# Replacing residues in a minibinder against a four-helix bundle

The starting design is a 68-residue minibinder that lays two helices and adjoining loops against its target, a bacterial four-helix bundle protein. Every structure and outcome here is computed, not measured.

Target sequence: MAPDSSDYSYKRLIAWQKADILALEIYKATRMFPKHELYGITSQIRRSALSVVLNIIEGYARQNKNEFRQFLRIAYGSLVETEYLLYFAKEQTYLTEVEYVKLEGLKKECGQVLWKLLKSQNV

Starting design: DREEALREIFKDVYRRYAEYLSPEELLPGAREFVRALAPSRGSFSDRFEAALEDELLEIAEAIARERE

The two are predicted to dock like this:
């Protein structure tokens, strides 16, 4: 059986790095959410944050500019969903003000880089 | 094969995030991971997604045993 030669070069993308940090910090912060939210907002925000990461990886792996752009648009939509869910979690007092400001800052950084990367694919 | 290479990458990504999951979150987290994949019908076959889910569930169970 041949060894796996998976391409991990997507890790050099700043957009991926920012999305990865955001997702990890969301996983950490949501551990403190009430247990009754395990299949509610906890699941929803983890899925949307993870979707940003996974769409960047998949789009990059396709090695096609038009496909990469399409997946980056999907990733950006998931980031907008993540932004809403962060706001909603704050309104439910599941996030402290300090946690919310930190996560929103990470989301903003990710959004700026992701948007620039997406625009660079419009040639 | 690109899909096989991506499946290995996705398993590594799950392992990374699973370290932040409590024991009761491991199995649901594996299922949510697959649901977070790209929504396009042309991205992956149902067979690919089912195989990935099975593999992630095995990883989740192994992590749970190591934490005991």
């Amino acid at each position: 059986m041949a060894p796996d030669s998976s391409d991990y070069s997507y890790k050099r993308l700043i957009a991926w790095q920012k999305a990865d940090i955001l997702a990890l910090e969301i996983y950490k912060a949501t551990r403190m959410f009430p247990k009754h939210e395990l299949y509610g907002i906890t699941s929803q925000i983890r899925r949307s944050a993870l979707s940003v990461v996974l769409n960047i990886i998949e789009g990059y792996a396709r090695q096609n500019k038009n496909e990469f752009r399409q997946f980056l648009r999907i990733a950006y939509g998931s980031l907008v969903e993540t932004e809403y869910l962060l706001y909603f979690a704050k309104e439910q007092t599941y996030l402290t003000e300090v946690e919310y400001v930190k996560l929103e800052g990470l989301k903003k950084e990710c959004g700026q880089v992701l948007w620039k990367l997406l625009k660079s694919q419009n040639v | 094969d690109r899909e096989e290479a991506l499946r290995e990458i996705f398993k590594d990504v799950y392992r990374r995030y699973a370290e932040y999951l409590s024991p009761e979150e491991l199995l649901p987290g594996a299922r949510e991971f697959v649901r977070a994949l790209a929504p396009s019908r042309g991205s992956f076959s149902d067979r690919f997604e089912a195989a990935l889910e099975d593999e992630l569930l095995e990883i989740a169970e192994a992590i749970a045993r190591e934490r005991e």

Binder F10, F33, A36 and L37 cover a hydrophobic patch formed by target L50, L54 and I57. Binder Y17, Y20 and L21 rest around target L24 and Y27, while binder R16 and E25 form salt bridges to target D20 and R46. This design is the first running best.

## Step 1: E32→L, P39→A

E32 hydrogen-bonds to target S43, and P39 grazes target I74. What do leucine and alanine change?

The calculation is indifferent. L32 lies against target S43, R46 and R47, perhaps offsetting the lost bond; A39 has no stable contact.

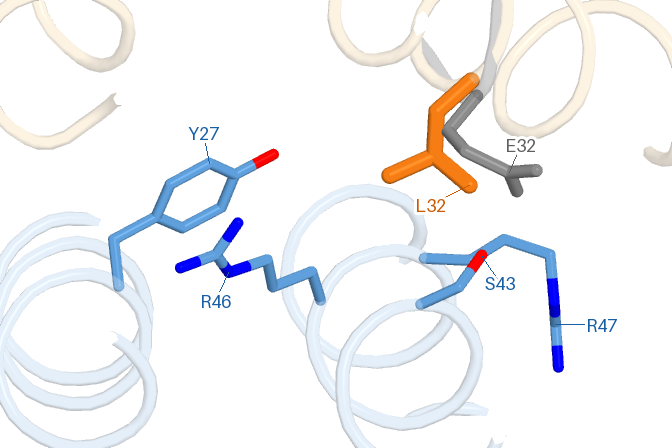
E32→L (old side chain gray, new orange) beside target Y27, S43, R46 and R47 (blue). Dashes in these pictures mark polar contacts in a single prediction; some don't hold up in repeat predictions, and the text doesn't count them.

## Step 2: Y20→Q, L21→R

Y20 rests on target L24 and K28, and L21 on target Y27. Can polar residues serve?

The pair is strongly disfavored by the calculation. Q20 loses target K28, though its backbone bonds to target R31. R21 keeps target Y27 but nears target R46, suggesting charge repulsion.

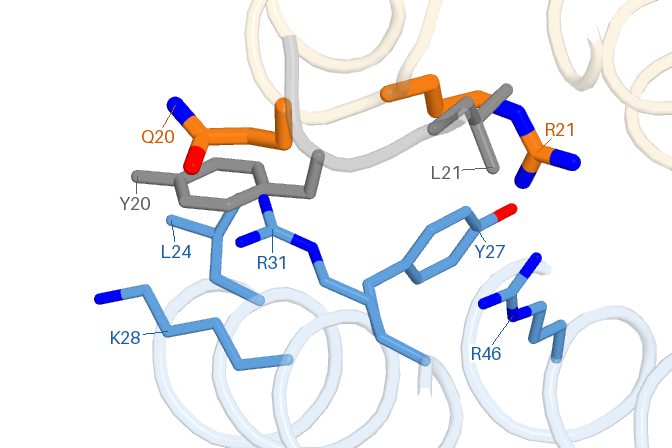
Y20→Q and L21→R with target L24, Y27, K28, R31 and R46.

## Step 3: D12→V, R35→Y

D12 hydrogen-bonds to target Y8, and R35 brushes target R47. What follows from removing both charges?

The variant underperforms in silico. Y35 leans on target R47, but V12 only skims target Y8, so the lost bond may matter.

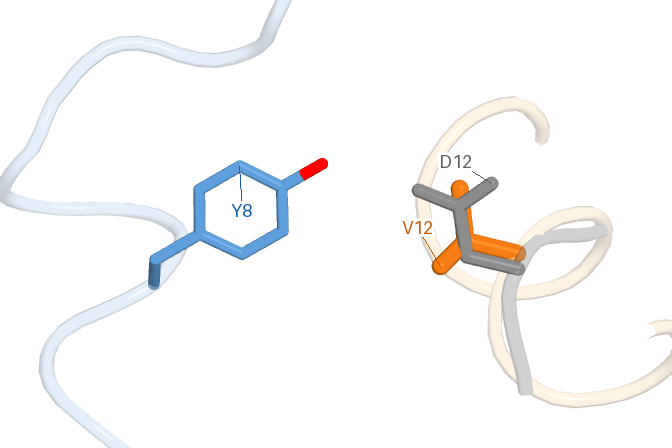
D12→V beside target Y8.

## Step 4: Y20→Q, L21→F

Y20 and L21 cover target L24, Y27 and K28. Can the aromatic ring move one position along?

In silico, this underperforms badly. F21 meets target Y27, K28 and R31, while Q20 makes only a backbone bond to that arginine. Losing Y20 could explain both this and step 2, though it is never tested alone.

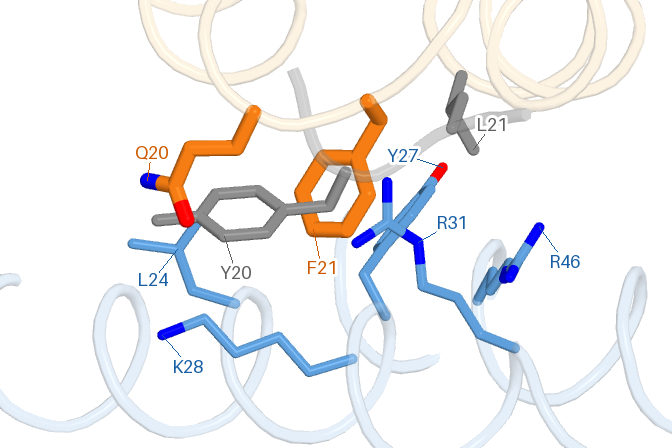
Y20→Q and L21→F with target L24, Y27, K28 and R31.

## Step 5: S22→W, E25→H

S22 has no lasting contact; E25 touches target L38 and pairs with target R46. How do two rings fare?

They are disfavored by the calculation. W22 gains target R31, but H25 reduces the salt bridge to a hydrogen bond, plausibly the greater effect.

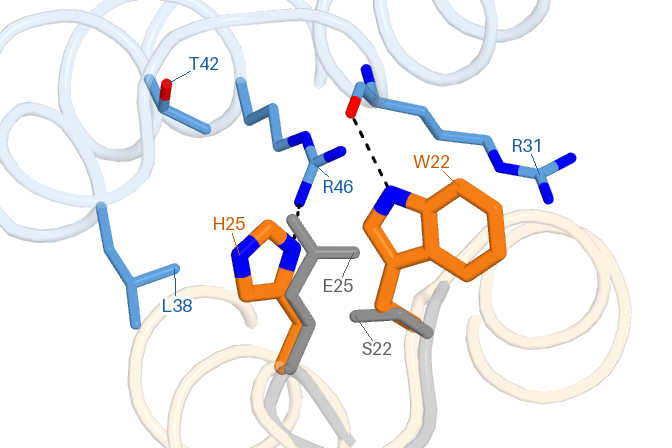
S22→W and E25→H with target R31, L38 and R46.

## Step 6: I9→A, A36→L

I9 nestles among target S6, Y8, Y10 and I57; A36 meets target L50 and S51. What if one shrinks and the other grows?

The design underperforms in silico. L36 reaches target R47, L50 and L54, but A9 retains only target Y10, probably leaving a gap.

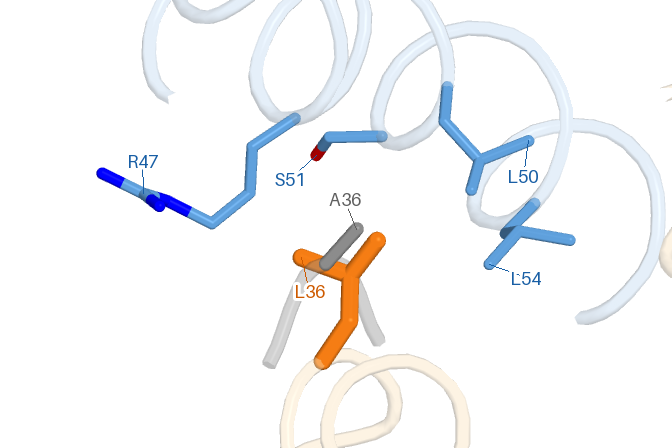
A36→L with target R47, L50, S51 and L54.

## Step 7: I9→M, A36→H

Can methionine take over I9's cluster around target Y8, and histidine A36's place on target L50 and S51?

The calculation heavily disfavors them. M9 keeps only target Y10 and I57, and H36 touches just target R47. A polar ring may fit the hydrophobic patch poorly.

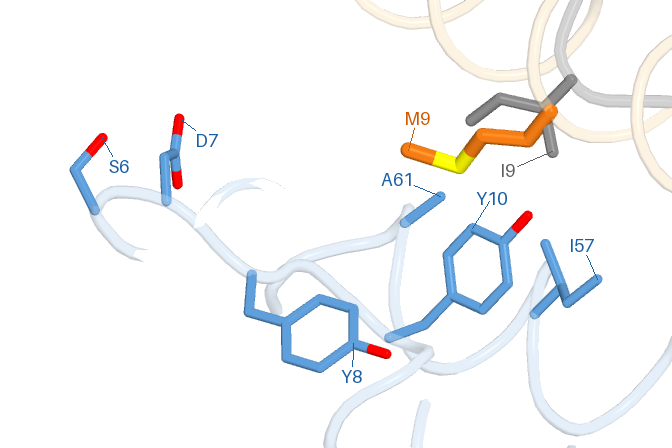
I9→M with target S6, Y8, Y10 and I57.

## Step 8: L21→D, G42→K

L21 lies on target Y27, while G42 has no regular partner. What do charges do here?

This pair underperforms in silico. D21 trades target Y27 for a salt bridge to target R46, and K42 stays unengaged. An exposed ion pair may not repay lost hydrophobic packing.

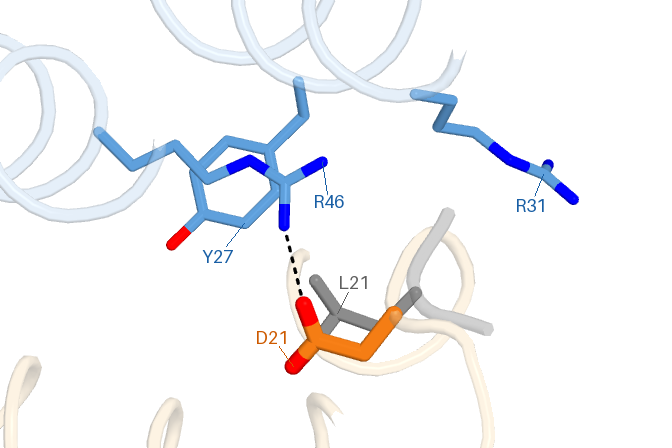
L21→D with target Y27, R31 and R46.

## Step 9: E24→F, F33→S

E24 skims target K35, and F33 covers target L50 and L54. What happens when one gains a ring and the other loses it?

The result is sharply disfavored by the calculation, which cannot place the binder reliably. Serine is probably too small and polar to cover those leucines.

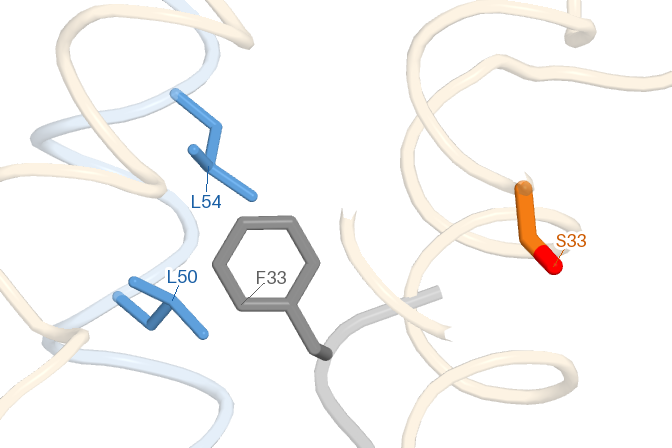
F33→S, laid onto the earlier pose, with target L50 and L54.

## Step 10: F33→I, A36→I

F33 and A36 together touch target L50, S51 and L54. How do two isoleucines compare?

They roughly match the running best in silico. I33 keeps only target L50, but I36 spans target R47, L50, S51 and L54, apparently compensating.

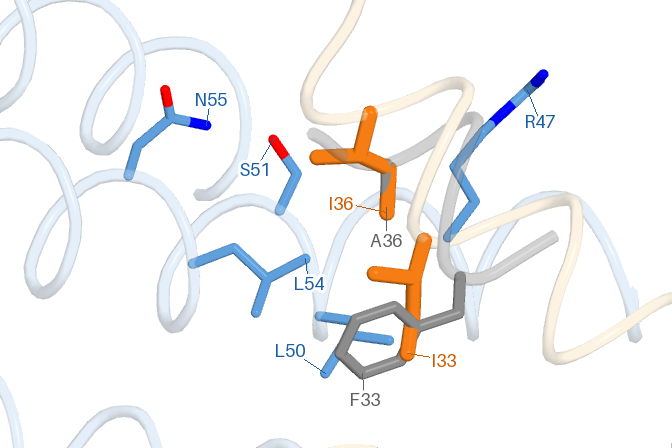
F33→I and A36→I with target R47, L50, S51 and L54.

## Step 11: E25→D, F33→S

E25 engages target L38 and R46, and F33 target L50 and L54. Are shorter side chains enough?

The variant underperforms severely in silico, and its placement is uncertain. F33→S, shared with step 9, is the likely cause, though never isolated.

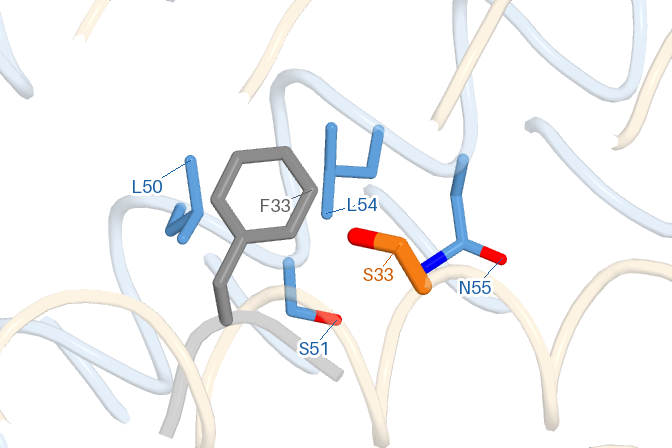
F33→S, overlaid on the earlier pose, with target L50, S51, L54 and N55.

## Step 12: R2→Q, L37→W

R2 bonds to the backbone of target A61, and L37 sits on target L54. What do glutamine and tryptophan bring?

The calculation strongly disfavors them. W37 keeps target L54 and bonds to target E58, but binder Q2 and L6 both lose target A61. The bulky ring might shift the binder.

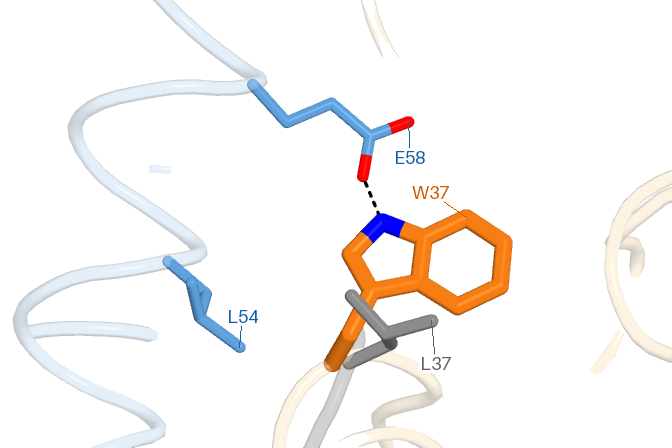
L37→W with target L54 and E58.

## Step 13: S22→R, F33→L

S22 lacks a stable partner, and F33 lies across target L50 and L54. Can arginine and leucine stand in?

The calculation has no clear preference. R22 bonds to the backbone of target R31, and L33 keeps both target leucines, suggesting that hydrophobicity matters more than aromaticity here.

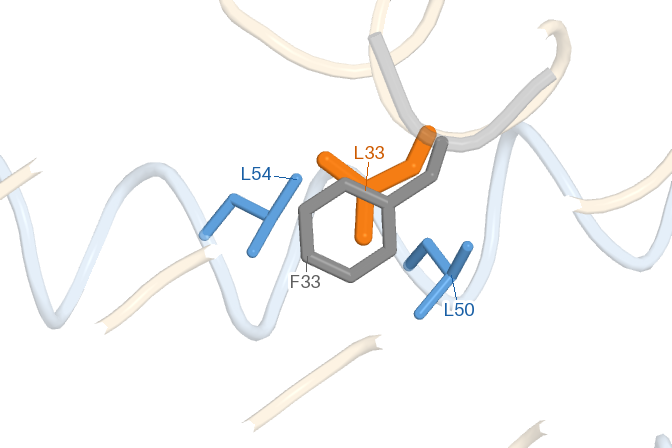
F33→L with target L50 and L54.

## Step 14: E8→A, F10→Y

E8 grazes target S6 and Y8; F10 contacts target L54 and I57. What comes of trimming one and giving the other a hydroxyl?

In silico, the design underperforms. A8 is unengaged and Y10 loses target I57; its hydroxyl may be unwelcome in nonpolar surroundings.

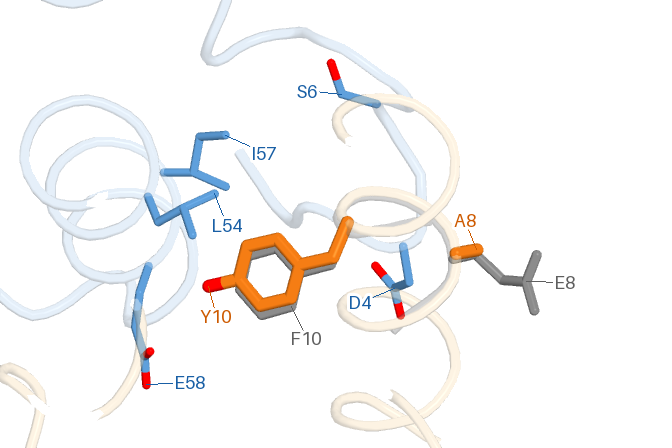
E8→A and F10→Y with target S6, L54 and I57.

## Step 15: A5→R, S22→P

A5 touches target S6 and bonds to it through the backbone; S22 has no persistent contact. How do arginine and proline fare?

They outperform the running best in silico and are carried forward. R5 forms a salt bridge with target D7, while P22 brushes target R31 and may stiffen its own loop. Either could contribute.

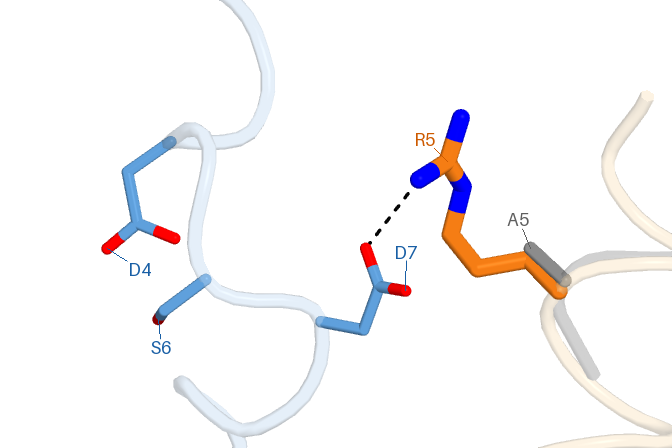
A5→R with target D4, S6 and D7.

## Step 16: F10→Y, R41→N

F10 now rests on target L54, and R41 holds no steady partner. What do tyrosine and asparagine do?

They are disfavored by the calculation. Y10 keeps target L54 and N41 stays free, so their contacts offer no explanation, although tyrosine here again accompanies a setback.

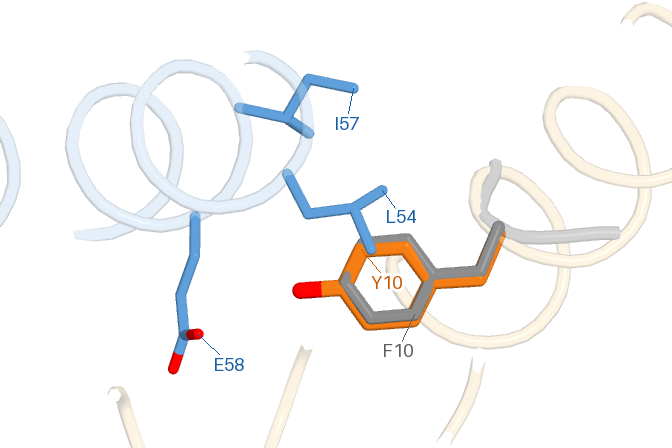
F10→Y with target L54, I57 and E58.

## Step 17: P28→Q, E32→D

P28 touches target Y39; E32 bonds to target S43 and now pairs with target R47. What follows from changing both?

The pair is favored by the calculation and joins the running best. Q28 spans target L38 and Y39. D32 keeps the hydrogen bond and touches target R47 without the salt bridge. Broader packing, or removing a helical proline, may help.

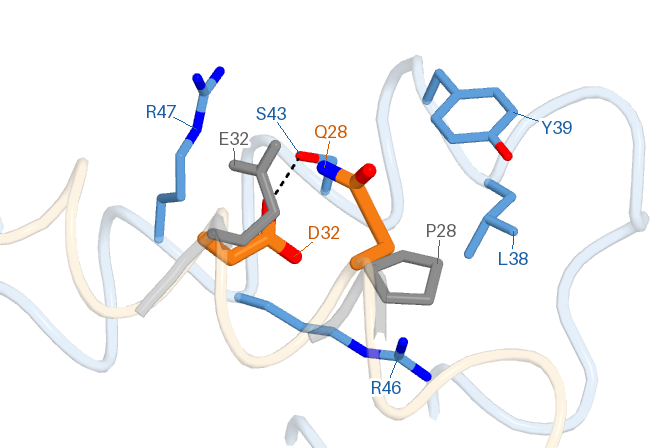
P28→Q and E32→D with target L38, Y39, S43 and R47.

## Step 18: Y20→N, E25→Q

Y20 lies on target L24 and K28; E25 meets target L38 and pairs with target R46. Can amides substitute?

The variant underperforms in silico. Both hydrogen-bond with target R31, but N20 loses target L24 and Q25 only hydrogen-bonds to target R46. Reduced packing and lost charge pairing are plausible causes.

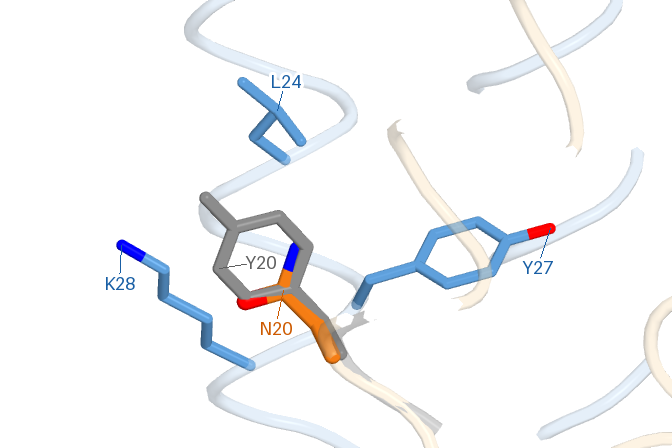
Y20→N with target L24, Y27 and K28.

## The design with A5→R, S22→P, P28→Q and E32→D

The overall best comes from step 17. It outperforms the start in silico, and its interface is confidently predicted.

Final design: DREERLREIFKDVYRRYAEYLPPEELLQGARDFVRALAPSRGSFSDRFEAALEDELLEIAEAIARERE

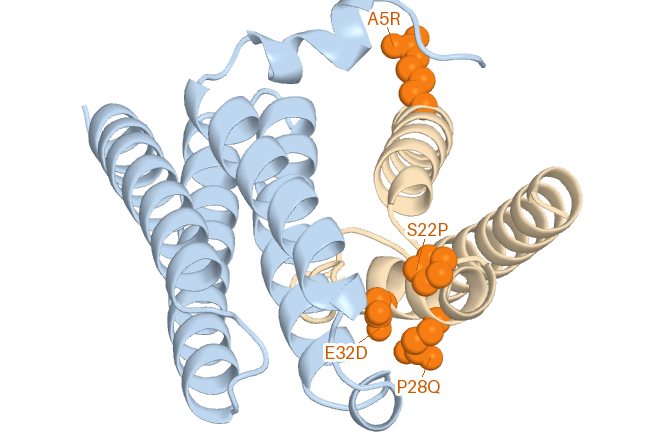
The final complex, with the target pale blue, the binder pale orange and the replaced side chains as orange spheres.

The predictions favor a hydrophobic center over target L50 and L54: phenylalanine at binder position 10, phenylalanine or leucine at 33, and leucine at 37. Isoleucines at 33 and 36 are tolerated together. They also favor keeping binder I9 near target Y8, and binder Y20 and L21 over target L24 and Y27. Binder R16 and Y17 sit there too, but go untested.

Around this center, the favored design pairs binder E25 with target R46, binder R5 with target D7, and binder D12 with target Y8. It also carries P22, Q28 and D32.

Since replacements come in pairs, individual lessons remain inferences. The predictions argue against serine at binder position 33, tyrosine at 10, amides at 20, charges at 21, and removing the charge at 25.